# Fitting a nanobody to an arginine-rich face of an OmpA family protein

How do you grip a surface that is both charged and greasy? This site on an OmpA family protein from Sphingomonas mixes arginines with valine, leucine and proline across helices and a neighboring strand. An arginine offers a positive tip and a hydrocarbon stem, so a binder can meet it with an acid, a hydrogen bond acceptor or a nonpolar side chain.

The target: MAADLATAQPPIDMLFFDWGRTELRPETLPLLDAVAARWTSEGGRLAIDGYSDRSGSAATNRRITVRRLSGITAALVARGVPRTSIIPRPHGEQDAPVPTEDGVREVQNRRVELRLTP

The starting binder, a 125-residue nanobody (VHH): QVQLVESGGGSVQAGGSLRLSCAASGSTYLIYWMGWFRQAPGKEREGVAALNTGDGSTYYADSVKGRFTVSLDNAKNTVYLQMNSLKPEDTALYYCAALDVYLSDPLDPDWYDYWGQGTQVTVSA

The two are predicted to dock like this:
């Protein structure tokens, strides 16, 4: 049986964010170009799962996560991916890829994971 | 950003009907859920009904299933809440809200970022 790796389907890409920031880093833009091109070639549903670390309040981390996902969704739409093919799923500080104690900054948790399901 | 304006609230006797409207304006193309929430005095805000703007699927709180219907007019960017068979316990301030990410449980108010100012619904016995 397949192990539940939290990656039962590995992401095709991961995008990282600076602490407390929701804007895309410059190096993220070519990655979004590539993801959009792949969607144009293959079609399907593009799931994007957003996380935060636990360094802020839960309410703040929910808001940051929504903003990160919305920004990525808008950038993909601008690159020709229909909104209806994009499924932005917010997690906030929940289900963090790297477990930490409350209050801890963790760059590996400040990320969005992208998955394409043809 | 997104602005939401509710209308259609009022007073009605038990068993009556009301139709609420919520007009959305601004950057509405990224909205995934539009929902109705309510708050009675001294109580926490609770989800009532929500509609997925992509596929039209709907979700209802158990307390309103079969009595309330949420619908969307895409041309007007307006969501409606048809409330039938109203009961005194439906008395509350009703809010429209919008969310630009996907939730499997769209009645959780803690994730919604855009809110209207609310419209009062009062149901007398």
């Amino acid at each position: 049986m397949a192990a539940d790796l939290a990656t039962a389907q590995p992401p095709i890409d991961m995008l990282f964010f600076d602490w407390g920031r929701t804007e895309l880093r410059p190096e993220t833009l070519p990655l979004l170009d590539a993801v959009a091109a792949r969607w144009t070639s293959e079609g399907g549903r593009l799931a994007i799962d957003g996380y935060s670390d636990r360094s802020g309040s839960a309410a703040t981390n929910r808001r940051i996560t929504v903003r990160r996902l919305s920004g990525i969704t808008a950038a993909l739409v601008a690159r020709g991916v229909p909104r209806t093919s994009i499924i932005p799923r917010p997690h906030g500080e929940q289900d963090a890829p790297v477990p930490t104690e409350d209050g801890v900054r963790e760059v590996q948790n400040r990320r969005v994971e992208l998955r394409l399901t043809p | 950003q997104v602005q939401l304006v509710e209308s259609g609230g009022g007073s009605v006797q038990a068993g009556g009907s009301l139709r609420l409207s919520c007009a959305a304006s601004g950057s509405t193309y990224l909205i995934y859920w539009m929902g109705w929430f309510r708050q009675a005095p001294g109580k926490e805000r609770e989800g009532v009904a929500a509609l997925n703007t992509g596929d039209g699927s709907t979700y209802y709180a158990d307390s309103v299933k079969g009595r309330f219907t949420v619908s969307l007019d895409n041309a007007k960017n307006t969501v409606y809440l048809q409330m039938n068979s109203l009961k005194p316990e439906d008395t509350a301030l009703y809010y429209c809200a919008a969310l630009d990410v996907y939730l499997s449980d769209p009645l959780d108010p803690d994730w919604y970022d855009y809110w209207g100012q609310g419209t009062q619904v009062t149901v007398s016995a």

All structures here are computed, and the outcomes reflect predicted interface scores, not measured affinities. Residues are numbered sequentially along each chain, without antibody numbering conventions.

At the start, the binder's CDR1 and CDR2 loops gather around the target's R83, while CDR3 covers the target surface from R62 and V66 to P88 and P90. A script picks the replacements, always in the binder. Each mutant is built on and compared with the best design so far, and its replacements carry forward only where stated.

## T53W

What happens when T53 in CDR2 becomes tryptophan? Predicted binding is much weaker. The threonine hydrogen-bonds to the target's R83, which the tryptophan only grazes. Binder L30 also loses target T73, and binder D110 loses its backbone hydrogen bond to target R62. Such scattered losses suggest that the bulky ring shifts the whole binder.

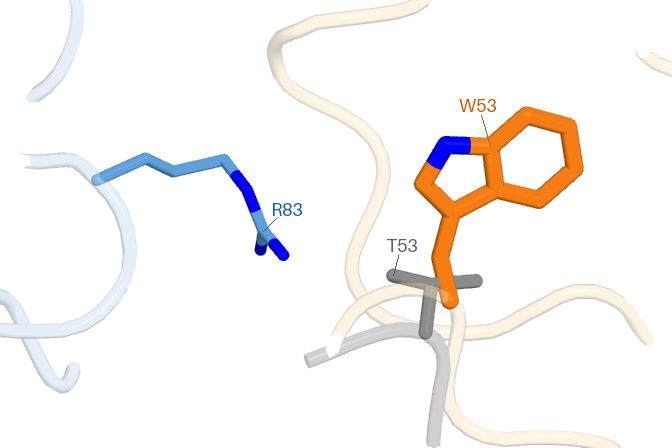
T53W beside the target's R83, with the old side chain in gray, the new one in orange and target residues in blue. Here and below, any dashes link polar atoms that lie close in one sampled model; only those that persist from model to model count as bonds in the text.

## D113M

How does methionine compare with aspartate at CDR3 position 113? It comes out ahead in the prediction. D113 forms a salt bridge with the target's R67, whereas M113 lies against the target's R63 and V66. An exposed salt bridge competes with water, so covering a valine and part of an arginine may be worth more. This mutant becomes the best design so far.

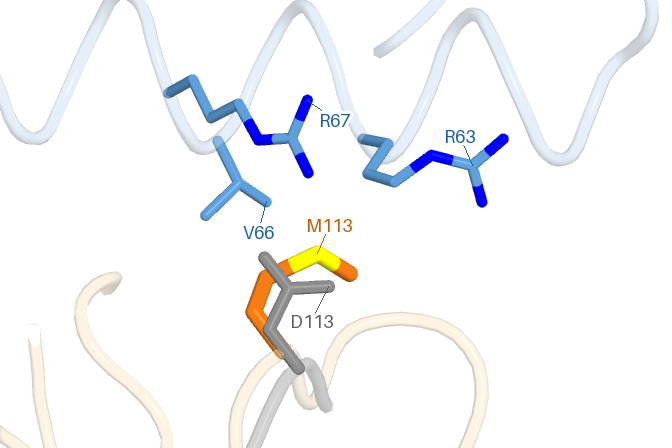
D113M with the target's R63, V66 and R67.

## L103D

What does aspartate do in place of L103 in CDR3? It is predicted to be very harmful. Leucine rests against the target's P90, and without it the model cannot place the binder reliably. A proline ring offers a carboxylate nothing to pair with, which probably makes the charge costly.

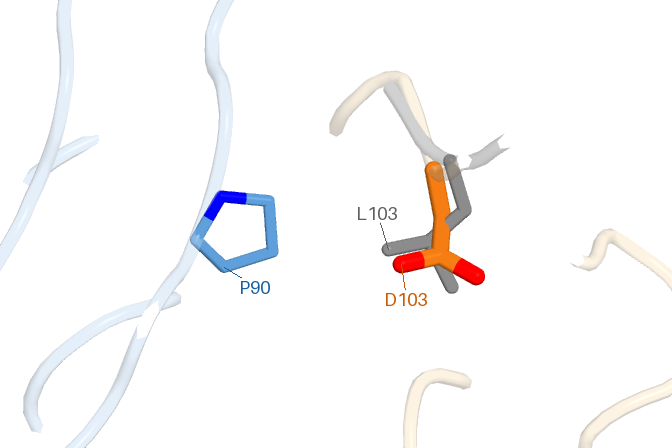
L103D near the target's P90, with the mutant laid onto the earlier design's pose.

## L30T, T53Y and V101P

How does one replacement in each CDR play out? The mutant is far inferior by the score, and its position on the target is uncertain. Beforehand, L30 covers the target's T73 and A74, T53 bonds to its R83, and V101 nestles among its V66, L69, P88 and P90. A shorter side chain at 30, a large ring at 53 or a constrained backbone at 101 could each be responsible.

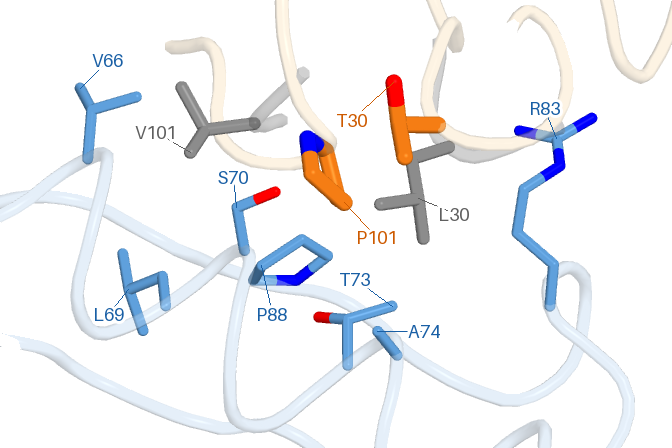
V101P and L30T laid onto the earlier design's pose, near the target's V66, L69, S70, T73, A74, R83 and P88.

## Y32N

What follows from trading Y32 in CDR1 for asparagine? The design falls far behind in the prediction. Tyrosine hydrogen-bonds to the target backbone at R83 and I86 and leans against R83 and P88, while the mutant has no dependable binding arrangement. In these surroundings, asparagine is probably too short to do the same work.

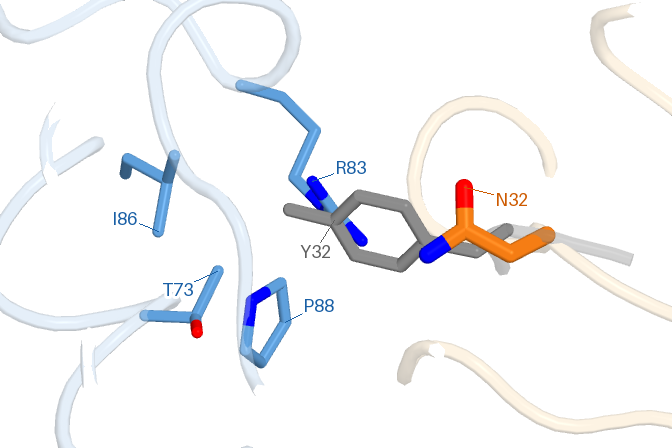
Y32N with the target's T73, R83, I86 and P88.

## I31W, Y102I and D110Q

What do a larger 31, a nonaromatic 102 and a neutral 110 add up to? Predicted binding is weaker. W31 loses isoleucine's backbone hydrogen bond to the target's R83. I102 keeps tyrosine's contacts with target I87 and P88. Q110 still touches and hydrogen-bonds to target R62, but cannot form the salt bridge that D110 makes in the best design so far.

Binder Y29 and L30 also slip off target V77 and T73, respectively. Both the disturbed CDR1 and the missing charge are plausible causes.

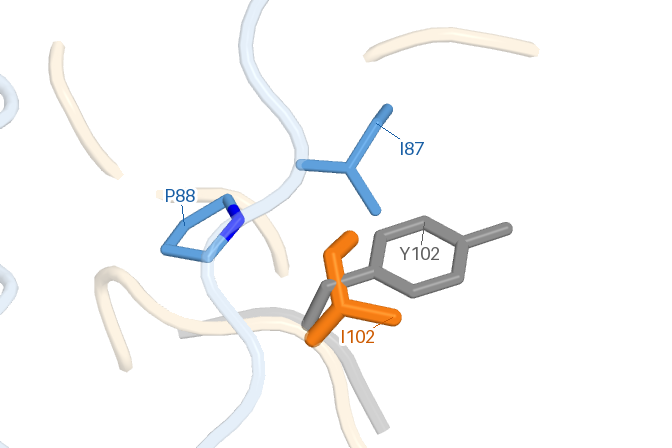
Y102I with the target's I87 and P88.

## Y29E, D100E and V101I

How does an acid in CDR1 fare alongside two slightly longer CDR3 side chains? The combination is far inferior by the score. E100 keeps the hydrogen bond to the target's S70, and I101 keeps valine's neighbors. E29, however, loses tyrosine's contact with target V77 and its backbone hydrogen bond to R83.

Binder L30 leaves target T73, and binder Y32 loses its bonds to the target backbone. The damage clusters in CDR1, which points toward Y29E without isolating it.

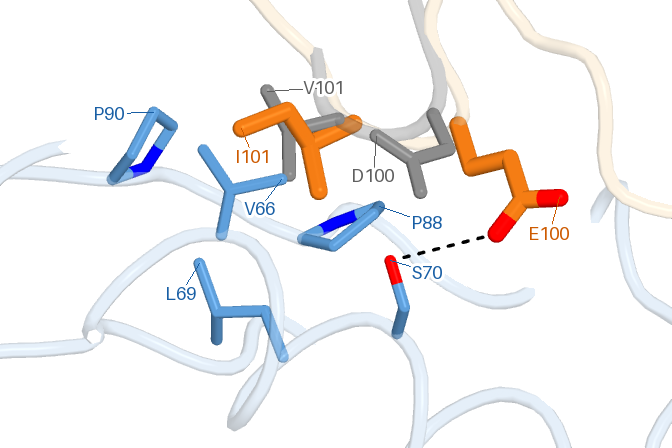
V101I and D100E with the target's V66, L69, S70, P88 and P90.

## Y102E

What changes when Y102 in CDR3 becomes glutamate? The replacement is predicted to be harmless, though no improvement. Both residues touch the target's I87 and P88 and share a backbone-to-backbone hydrogen bond with P88. That bond needs no aromatic ring, which may explain the tolerance.

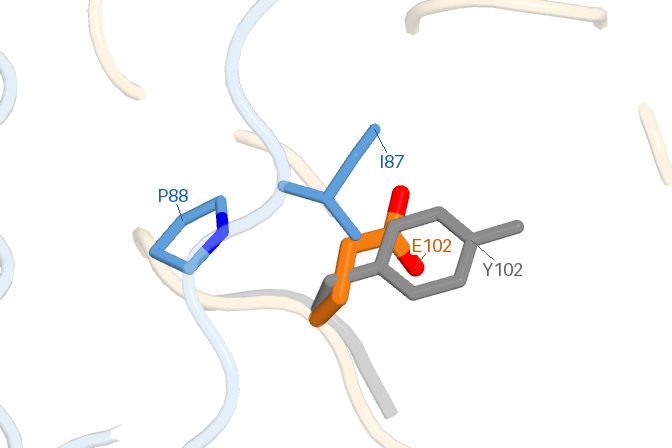
Y102E with the target's I87 and P88.

## Y32N, G54L and D110E

What happens when Y32N is joined by a leucine in CDR2 and a longer acid in CDR3? This mutant is superior by the score. N32 hydrogen-bonds to the target's R83, giving up tyrosine's wider contacts. Where G54 hardly reaches R83, L54 lies against both it and target T84. E110 preserves aspartate's contacts with target R62, salt bridge included.

The bonding around R83 reorganizes: binder L30 and D100 gain backbone hydrogen bonds to it, while Y29, I31 and T53 lose their bonds. Since Y32N alone is predicted to be very harmful, its effect evidently depends on context. L54 may make up for the missing ring, but no mutant tests that separately. All three replacements carry forward in the new best design so far.

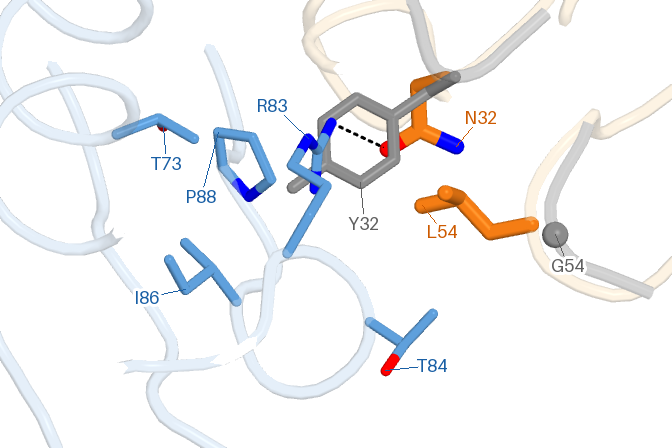
Y32N and G54L with the target's T73, R83, T84, I86 and P88.

## Y102E with N32, L54 and E110 in place

How does glutamate at 102 behave in this new setting? Predicted binding is about the same. Like tyrosine, it touches the target's I87 and keeps the backbone bond to P88. Binder D100 gains some packing against target S70, with no clear benefit, and Y102 stays.

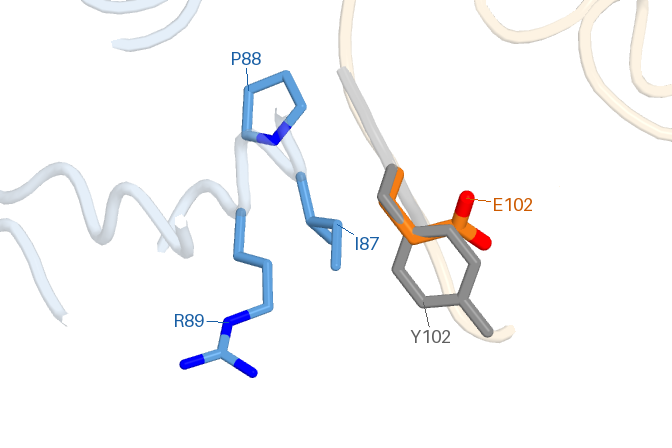
Y102E with the target's I87, P88 and R89.

## Y29S, M34Y and Y102E

What if Y102E comes with two CDR1 replacements? The mutant comes out far behind in the prediction. S29 loses tyrosine's contact with the target's V77, position 34 has no lasting target contact either way, and E102 holds its place. Binder L30 and L103 lose target T73 and P90, respectively. Y102E alone makes little difference, so suspicion falls on the CDR1 pair.

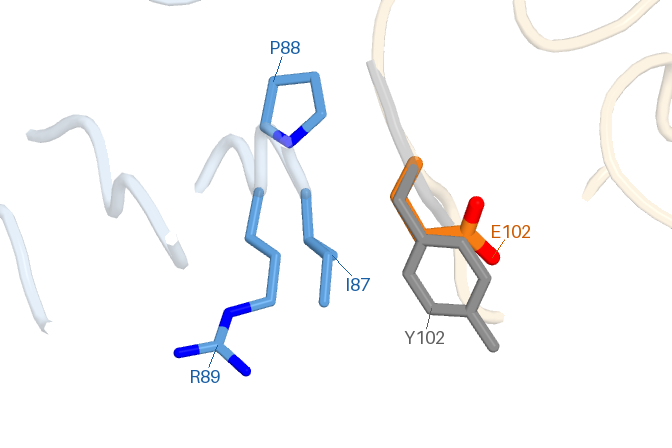
Y102E, one of this mutant's replacements, with the target's I87, P88 and R89.

## L30E

How does glutamate compare with leucine at CDR1 position 30? Predicted binding is much weaker. L30 covers the target's T73 and A74 and bonds to R83 through its backbone, whereas the mutant cannot be positioned with confidence. Despite the nearby arginine, this patch of helix seems to call for a nonpolar partner.

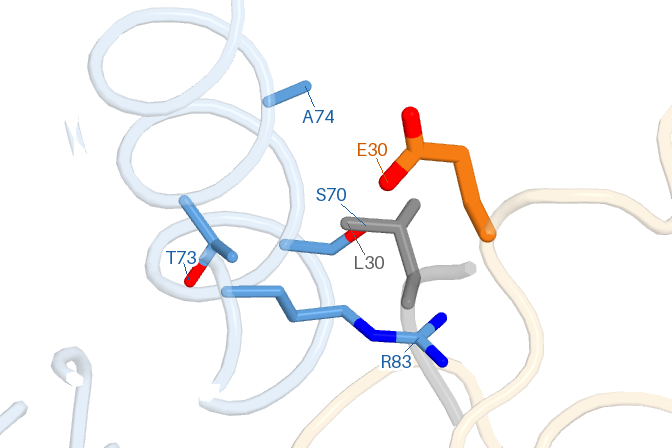
L30E with the target's S70, T73, A74 and R83.

## M34Y

What does tyrosine at 34 do on its own? It is predicted to be harmful. Neither side chain consistently touches the target, so the contacts do not explain the loss. This position usually faces into a nanobody's core, where a larger ring could disturb CDR1. The drop is smaller than with Y29S, M34Y and Y102E together, hinting that Y29S has a cost too.

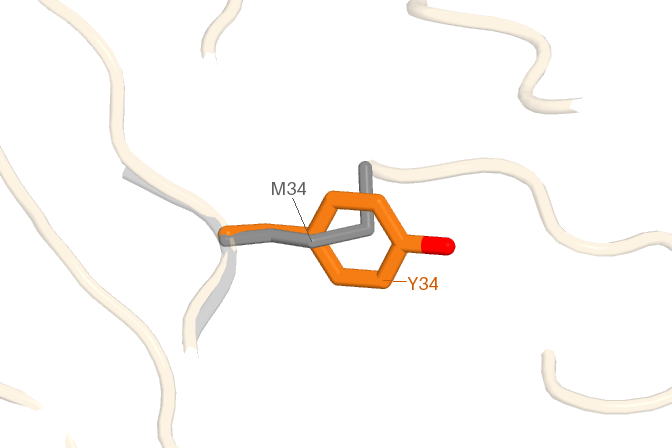
M34Y, with no target residue close enough to draw.

## I31T

What comes of a small polar side chain at CDR1 position 31? The design is level by the score. Isoleucine and threonine both only brush the target's R83, so there is probably little to lose. Binder D100 picks up packing against target S70, but I31 is retained.

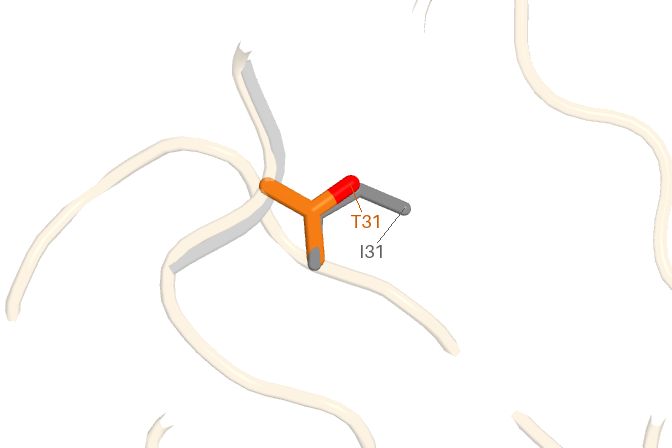
I31T, with no target residue near enough to be shown.

## N32I, V101P and Y102D

How does isoleucine in CDR1 combine with proline and aspartate in CDR3? The mutant is far inferior by the score, with no reliable placement on the target. Isoleucine's side chain cannot hydrogen-bond to target R83 as asparagine can. Proline could distort the loop where V101 meets target V66 and L69 and residue 102 bonds to P88. Both mutants containing V101P fare poorly in the prediction, but neither isolates it.

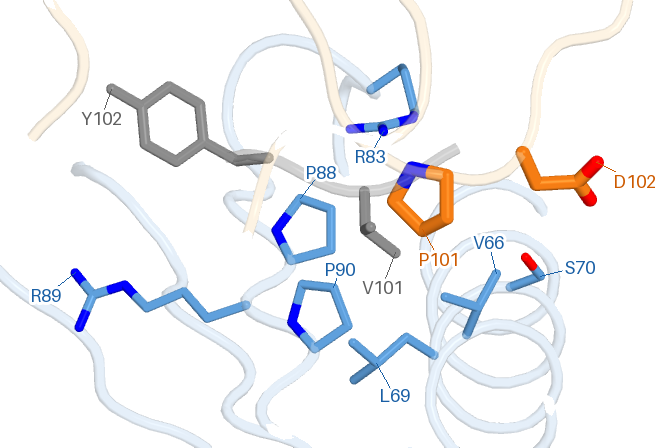
V101P and Y102D with the target's V66, L69, S70, R83, P88, R89 and P90.

## L99F

What is the effect of phenylalanine at CDR3 position 99? Predicted binding is much weaker. L99 sits against the target's V66, and the mutant's placement is uncertain. Both side chains are nonpolar, so the ring's size or shape is the likely problem.

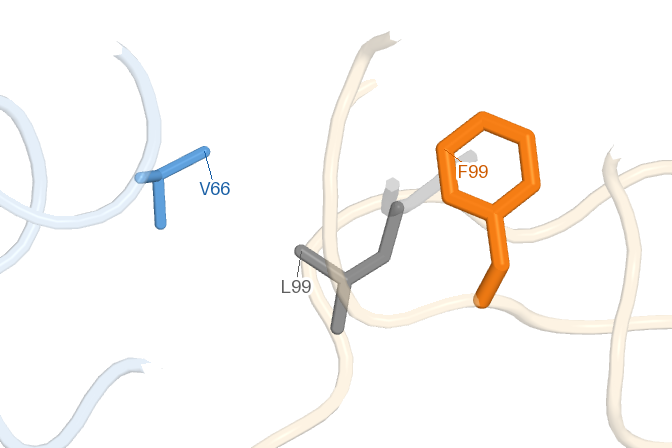
L99F with the target's V66.

## W111N

What happens when W111 in CDR3 becomes asparagine? The replacement is predicted to be very harmful. Tryptophan spans the target's R62, V66, P90 and H91, and without it the model finds no convincing complex. A small amide probably cannot bridge that broad surface.

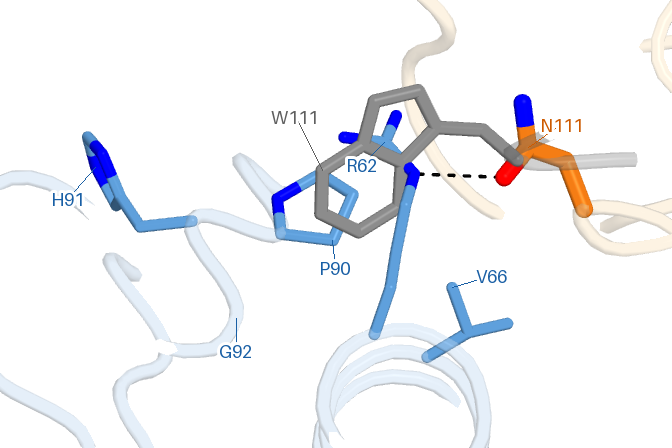
W111N with the target's R62, V66, P90, H91 and G92.

## What this target wants from a binder

The best design overall carries Y32N, G54L, D110E and D113M. It is superior to the start by the score, and its interface is modelled with confidence.

Its sequence: QVQLVESGGGSVQAGGSLRLSCAASGSTYLINWMGWFRQAPGKEREGVAALNTLDGSTYYADSVKGRFTVSLDNAKNTVYLQMNSLKPEDTALYYCAALDVYLSDPLDPEWYMYWGQGTQVTVSA

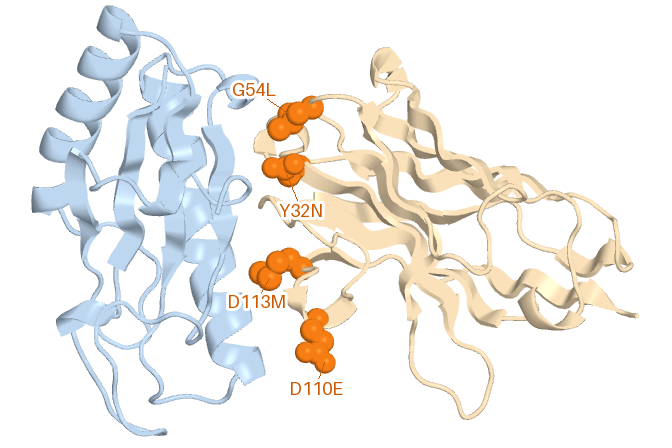
The final complex, with the target in pale blue, the binder in pale orange and side chains that differ from the start as orange spheres.

The predictions favor nonpolar cover for the target's V66, L69, P88 and P90, supplied by the binder's L99, V101, L103 and W111. Methionine is preferred to aspartate at binder position 113, where it ends up against target V66 and R67. In CDR1, L30 covers target T73 and A74, and Y29 reaches V77, though Y29 is never replaced alone.

Polar contacts surround this patch. Binder E110 pairs with target R62, D100 bonds to S70, and the backbone of 102 bonds to P88. Target R83 is held by N32, L54 and the backbones of 30 and 100, with asparagine favored at 32 only in the company of L54 and E110. Binder position 102 tolerates glutamate, and 31 tolerates threonine.

The predictions argue against acids at 30 and 103, a small polar residue at 111, and bulky rings at 34, 53 and 99, and less certainly against proline at 101. For all the target's arginines, they mostly favor nonpolar side chains of a fitting size.